Nanobody substitutions against a DUF1579 domain-containing protein

The target is a DUF1579 domain-containing protein from Myxococcota: MARLIDIASAPTTPFEPTNHHTRLVALAGLWEGQTTTWLDPNAPAEESRIEMRVESVLGGRFLRIQYASVIIGKPHAGEMLVAYEKDEQRYSLAWIDSFHTGSALMLSTGTRAPSVDGAISVLGSYAAGDQRWGWRTVIHPHPERLVIEAVNIAPDGTEYPALKTQLARV

The starting nanobody, numbered sequentially like the target: EVQLVESGGGLVQPGGSLRLSCVGSGRFFSAPGMGWYRQAPGQEPEFLARIIRPGVKTYADSVKGRFTISRDLAKSTVYLQMDYLKPEDTAVYYCNAGFFGEKKDAWGQGTQVTVSS

Predicted structure:
């Protein structure tokens, strides 16, 4: 093998981006900031520093987000792959994280989103004993300020904060 | 692999108290749902209490007001405080843990609780 393959720059057949793909590409770069994590309602939320690399990959088809941080005094890292599915007119997000998903991959999907106005919202779930809870991730894209939030959703629909990550460009 | 070990069971008189502990290994400290079940001989397993990632606690009606679930994420431990114990609480007590993206919970081997005079 003569060269290492880097999917951020690997040649592919041409891709015709929508405005949704264009706004995702605009987020590419290096980011740093803080994550607020809610793990216990009887304790203060945990604050941690986070570093994030965002790349457009496969000719602008997807956004790859890689990050590193600390949670409960332990190193923690993760990755998200964000898509806008042209035929379905919806966002989807695949998530892996050394603390939150462990060895699993969480797939979250949005509803129909033909307009580029507003935030990107996708819904996944997790097992908690014999219950199934929802997990909603919301990305507020902005070229200079990136906010990513998550909430836990109980089976009865009650929402509990989970994460809020606030980032500025490096 | 997650391994769960219960402890704190034993023999106690009616009206007494016990505190059960469940210590986990691996990614137990990140489990979004942790709970306690019990099983008496010849009976189906009974849900008792659960604590979910945001700290929400739920209890079966049969133990509400008498049992309290808690956790210490730094120690990878979940607890069940059992007060005002009755002979009907006699059972093997199991802890369990659920994880993102998985269909099957992890379970401990159980600890015996016997309530008798």

All structures and changes in binding here are computational predictions, not measurements.

What happens when the nanobody takes R53K and V56M in CDR2 along with E102R in CDR3? Result: predicted binding is weaker. Originally, R53 hydrogen-bonds to target H100 and lies against it and W135, V56 rests on target W133 and Y160, and E102 only grazes target S103. The mutant has no reliable placement, so its contacts are unknown and no single substitution can be blamed.

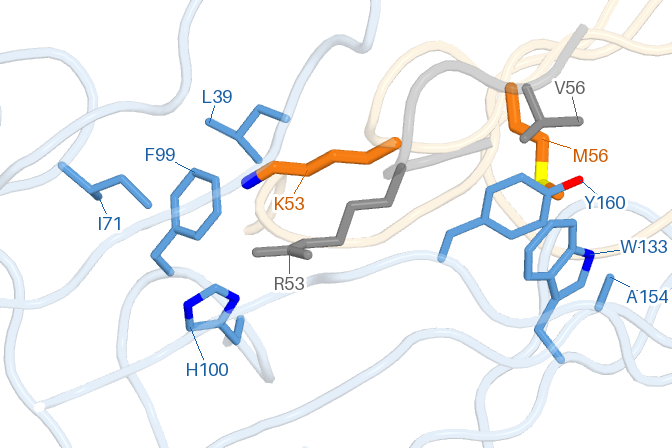
R53K and V56M overlaid on the earlier pose near target H100, W133 and Y160, with old side chains gray, new ones orange and target residues blue. The close-ups each come from a single predicted structure, whose polar contacts are dashed; the text counts only contacts that most of the models share.

How does G55P in CDR2 fare? Result: it is predicted to be damaging. G55 just brushes target L39 and P41, and the proline mutant cannot be positioned with confidence. Glycine allows backbone shapes that proline forbids, and this loop may need one.

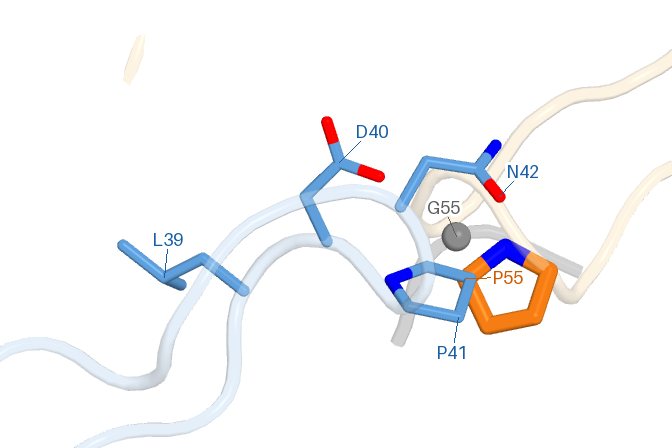
G55P overlaid on the earlier pose beside target L39, D40 and P41.

What about its neighbor, with P54H? Result: binding is predicted to weaken. P54 nestles against target W133, N152 and Y160, whereas the mutant's pose is uncertain. A compact, nonpolar ring probably suits this aromatic patch better than a larger, polar one.

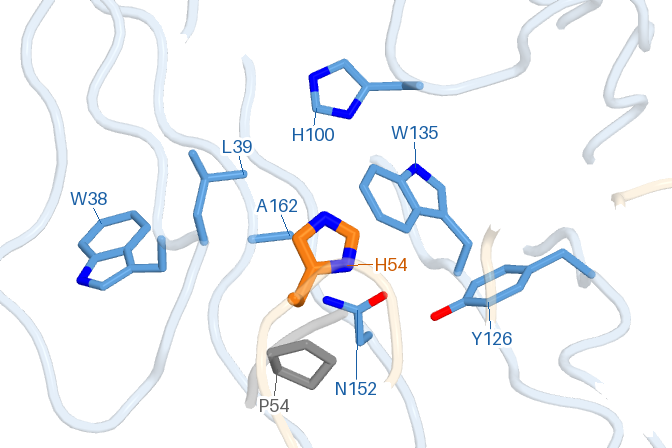
P54H with target L39, H100, W135 and N152.

What comes of combining S30G in CDR1, V56F in CDR2 and D105N in CDR3? Result: the combination is predicted to be damaging. S30 touches target F99 and hydrogen-bonds to its backbone, a bond that glycine has no side chain to make. Phenylalanine adds bulk where V56 meets target W133 and Y160, while D105 has only passing contact with target G129. No dependable pose emerges, and the three effects cannot be separated.

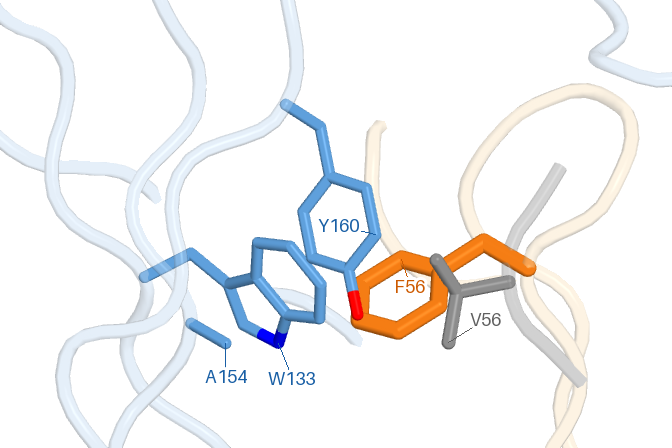
V56F overlaid on the earlier pose near target W133, A154 and Y160.

And if S30G and V56F come with R53Y instead? Result: predicted binding is weaker than for the starting design, still the best design so far. Tyrosine removes the charge and flexibility of the arginine beside target H100, but the mutant's placement is too doubtful to reveal new contacts. The two shared substitutions are suspects, though neither is tested alone.

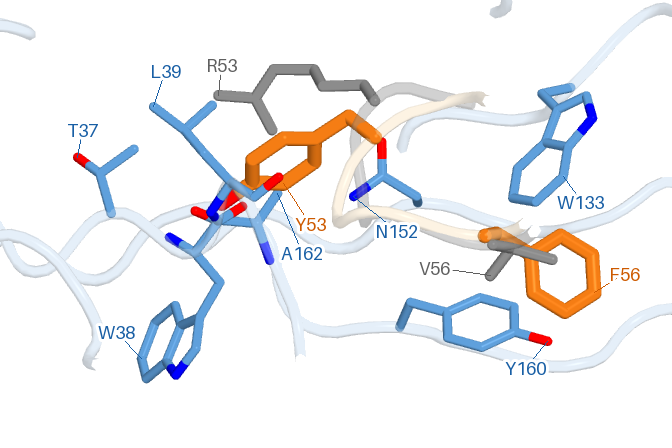
R53Y and V56F overlaid on the earlier pose near target W38, L39, W133 and Y160.

What does one added hydroxyl do, with F29Y in CDR1? Result: it is predicted to be advantageous, and this mutant becomes the best design so far. F29 lies against target K74 and F99; tyrosine keeps both and also reaches target I72. Elsewhere, binder R50 gains contact with target G129. The gain plausibly comes from a slightly longer side chain that preserves the aromatic packing.

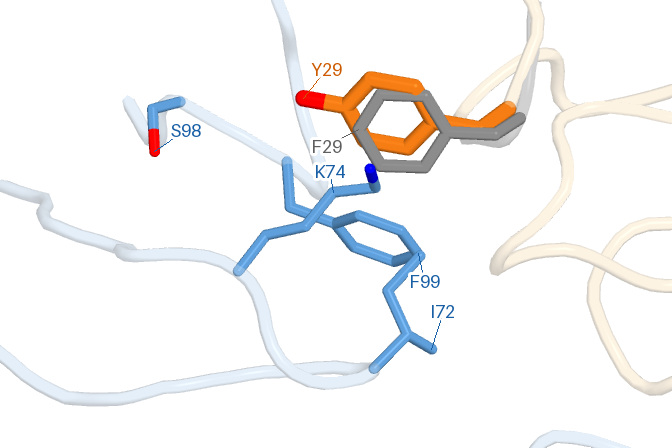
F29Y with target I72, K74 and F99.

With Y29 in place, what follows from reversing a CDR2 charge through R53D? Result: predicted binding is much weaker. In the best design so far, R53 hydrogen-bonds to the backbone of target H100 and leans on H100 and Y126. No trustworthy pose is found for the mutant. Aspartate is short and cannot donate that bond, so it probably cannot do the arginine's job.

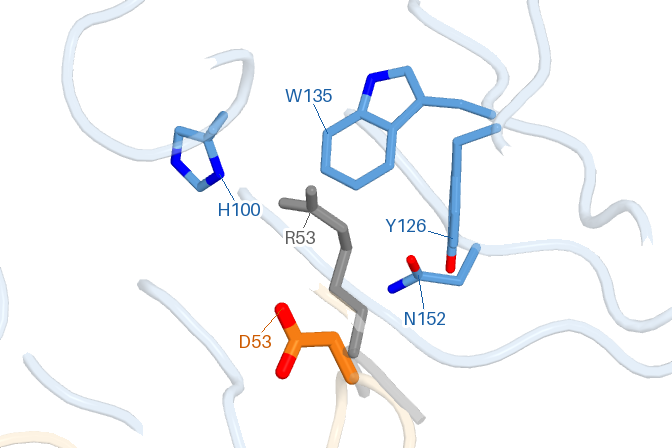
R53D overlaid on the earlier pose near target H100, Y126 and W135.

How does the same loop respond to I52P? Result: the substitution is predicted to be very damaging. I52 sits against target A128 and W133, and the mutant has no well-defined position. Proline changes the side chain's shape and restricts the backbone, either of which could spoil a close fit.

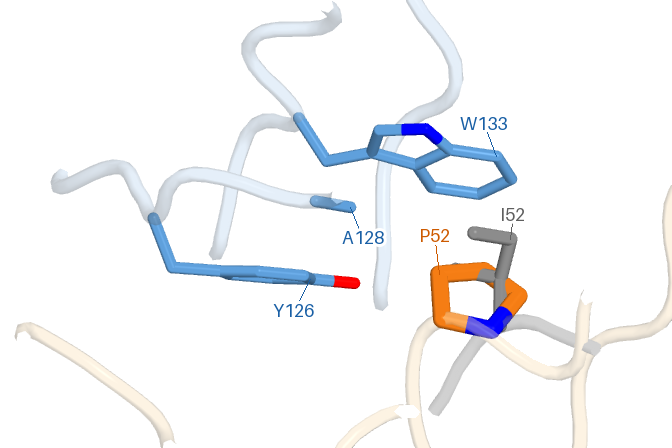
I52P with target Y126, A128 and W133.

What happens in CDR1 with P32V? Result: predicted binding is much stronger, and V32 joins Y29 in the best design so far. Proline and valine both rest on target Y126, and binder R50 actually loses its salt bridge to target D130, so the contacts do not explain the gain. Valine may fit the aromatic ring better or let the loop relax. The salt bridge, at least, appears dispensable.

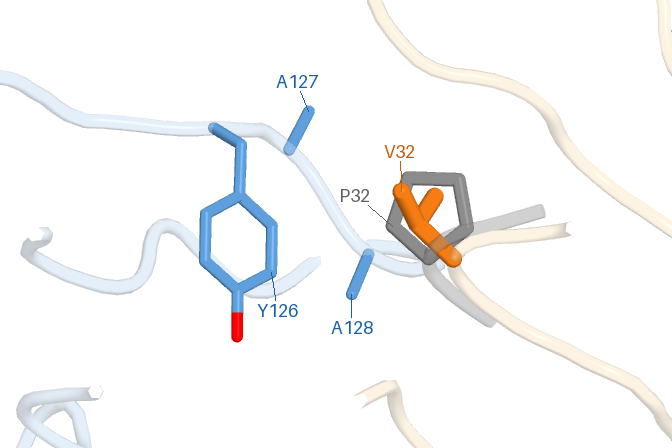
P32V with target Y126, A127 and A128.

What do I52W and R53F in CDR2 do together with E102S in CDR3? Result: the set is predicted to be strongly damaging. W52 keeps the isoleucine's contacts with target A128 and W133 and adds Q131. F53 shifts to target L39 and F99, giving up the arginine's hydrogen bond to the H100 backbone and its packing with H100, Y126 and W135. Position 102 trades a faint touch on target S103 for equally faint ones on A127, A128 and G129.

Elsewhere, binder V32 gains target A128, but binder R50, V56 and F100 lose target G129, W133 and L105, respectively. The new aromatic rings may push the interface out of register, although no substitution is isolated here.

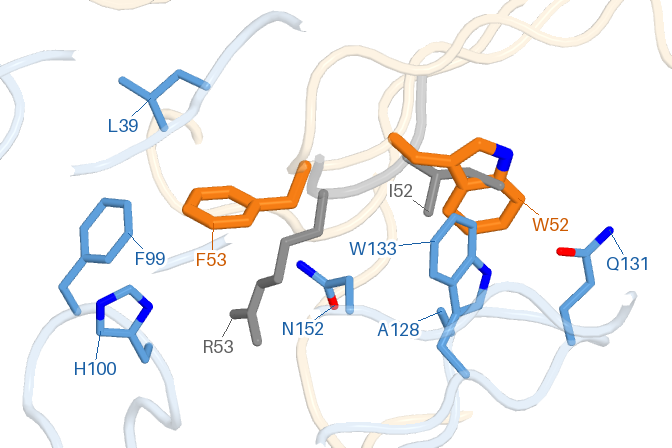
I52W and R53F with target L39, F99, H100, A128, Q131 and W133.

What is the effect of a branched side chain in CDR2, with G55I? Result: binding is predicted to be far weaker. Glycine skims target L39, D40 and P41, while isoleucine presses on D40 and P41. Binder R53 gains a hydrogen bond to target H100 but loses Y126, and binder R50 loses target G129. The added bulk may displace the loop or strain its backbone.

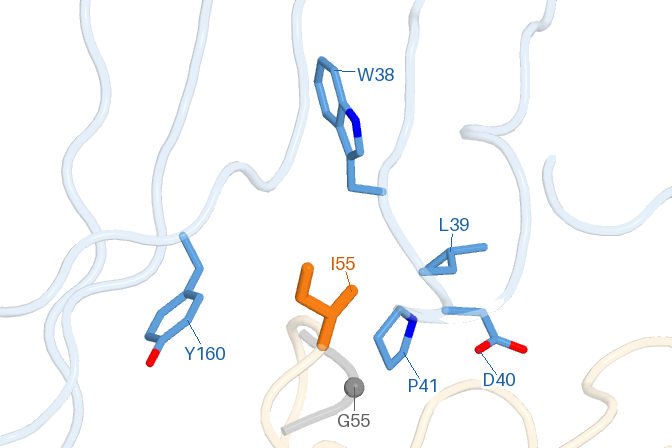
G55I beside target L39, D40 and P41.

What comes of V32I and G33L in CDR1 plus G98Q in CDR3? Result: together they are predicted to be advantageous, and all three enter the best design so far. I32 keeps the valine's contact with target Y126 and extends to A128. Neither glycine has a lasting contact, but L33 now meets target A128 and Q98 hydrogen-bonds to the backbone of target G129. Binder R50 loses its own contact with G129. Nonpolar packing beside a backbone hydrogen bond seems to suit this stretch, where the target offers little side chain, though the credit cannot be divided.

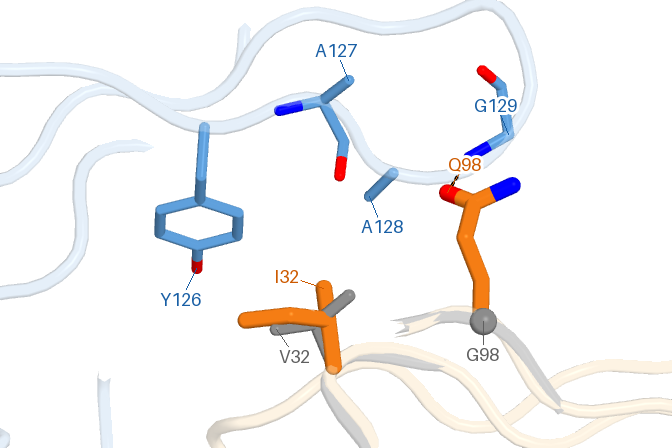
V32I and G98Q with target Y126, A127, A128 and G129.

How does a long, charged side chain fare in CDR2, with G55R? Result: predicted binding is much weaker. Arginine lies firmly against target L39, D40 and P41, which glycine only brushes. These closer contacts do not explain the loss, but as with proline and isoleucine, the loop may need glycine's small size or backbone freedom.

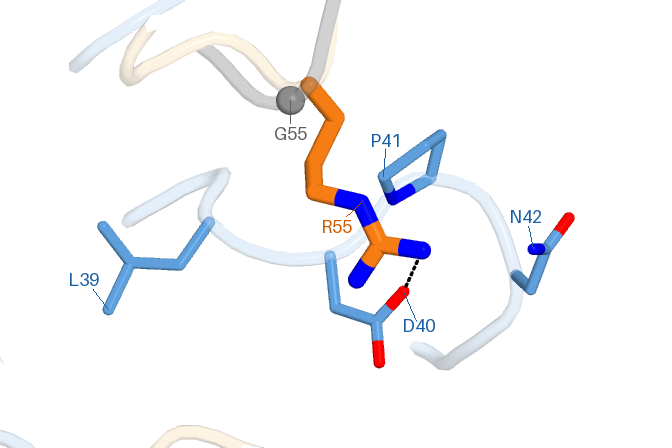
G55R beside target L39, D40 and P41.

And lysine in the same place, G55K? Result: it is predicted to be severely damaging. In place of glycine's light touch, K55 contacts target D40, P41 and N42 and forms a salt bridge with D40, while binder I32 loses target A128. Even a well-matched charge does not seem to repay the cost of replacing this glycine.

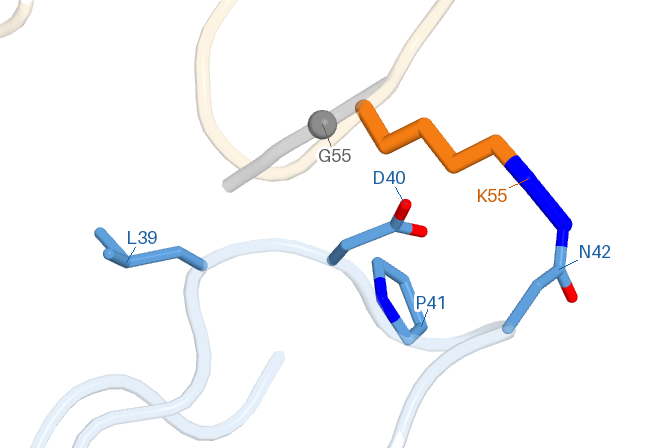
G55K beside target D40, P41 and N42.

What does P54R do one position earlier? Result: predicted binding falls sharply. Of the proline's target partners, arginine keeps N152 and loses W133 and Y160. Binder G55 gains a backbone-to-backbone hydrogen bond with target L39, but binder I32 loses target Y126 and binder I52 loses target A128. As with histidine, a larger polar residue appears to be a poor substitute for proline against these aromatic rings.

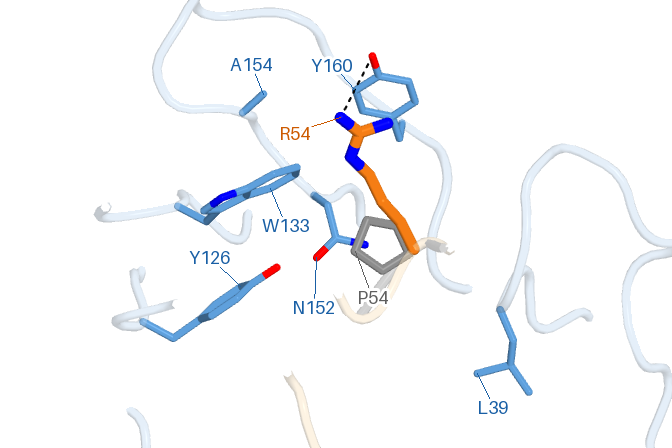
P54R with target W133, N152 and Y160.

The best design overall carries F29Y, P32I (by way of valine), G33L and G98Q. Its interface is modelled with confidence, and its predicted binding is much stronger than that of the starting nanobody.

Its sequence is: EVQLVESGGGLVQPGGSLRLSCVGSGRFYSAILMGWYRQAPGQEPEFLARIIRPGVKTYADSVKGRFTISRDLAKSTVYLQMDYLKPEDTAVYYCNAQFFGEKKDAWGQGTQVTVSS

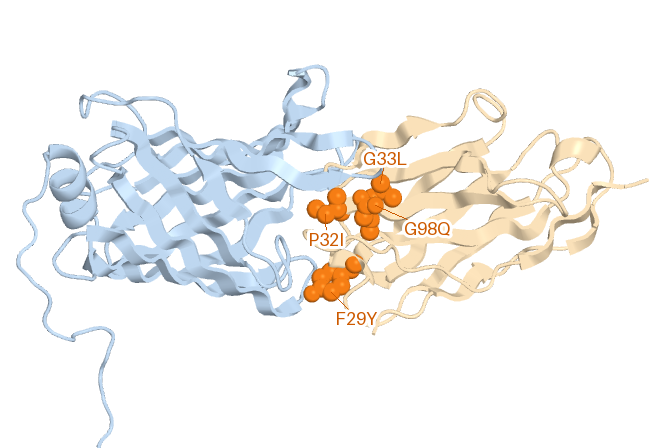
The final complex, with the target pale blue, the nanobody pale orange and the side chains that differ from the start as orange spheres.

So what does this target want from a binder? In CDR1, the predictions favor tyrosine at position 29 against target I72, K74 and F99, and a branched nonpolar residue at 32 against target Y126. They favor I32, L33 and Q98 as a group, covering target A128 and bonding to the G129 backbone.

In CDR2, they favor keeping what is there: I52 against target A128 and W133, R53 at target H100, the compact P54 and V56 against target W133 and Y160, and glycine at 55. The evidence for V56, as for S30 beside target F99, comes only from combined substitutions. Other contacts are present but untested: binder F100 lies among target T101, A104, L105, M106 and Y126, while framework R71 bonds to the target L39 backbone and framework L73 rests on target L39 and I72.

The predictions argue against replacing G55, putting larger polar residues at 54, proline at 52 or aspartate at 53, and, less directly, crowding CDR2 with aromatic rings. Salt bridges are a poor guide here, since predicted binding improves in a mutant that loses one and worsens in a mutant that gains one.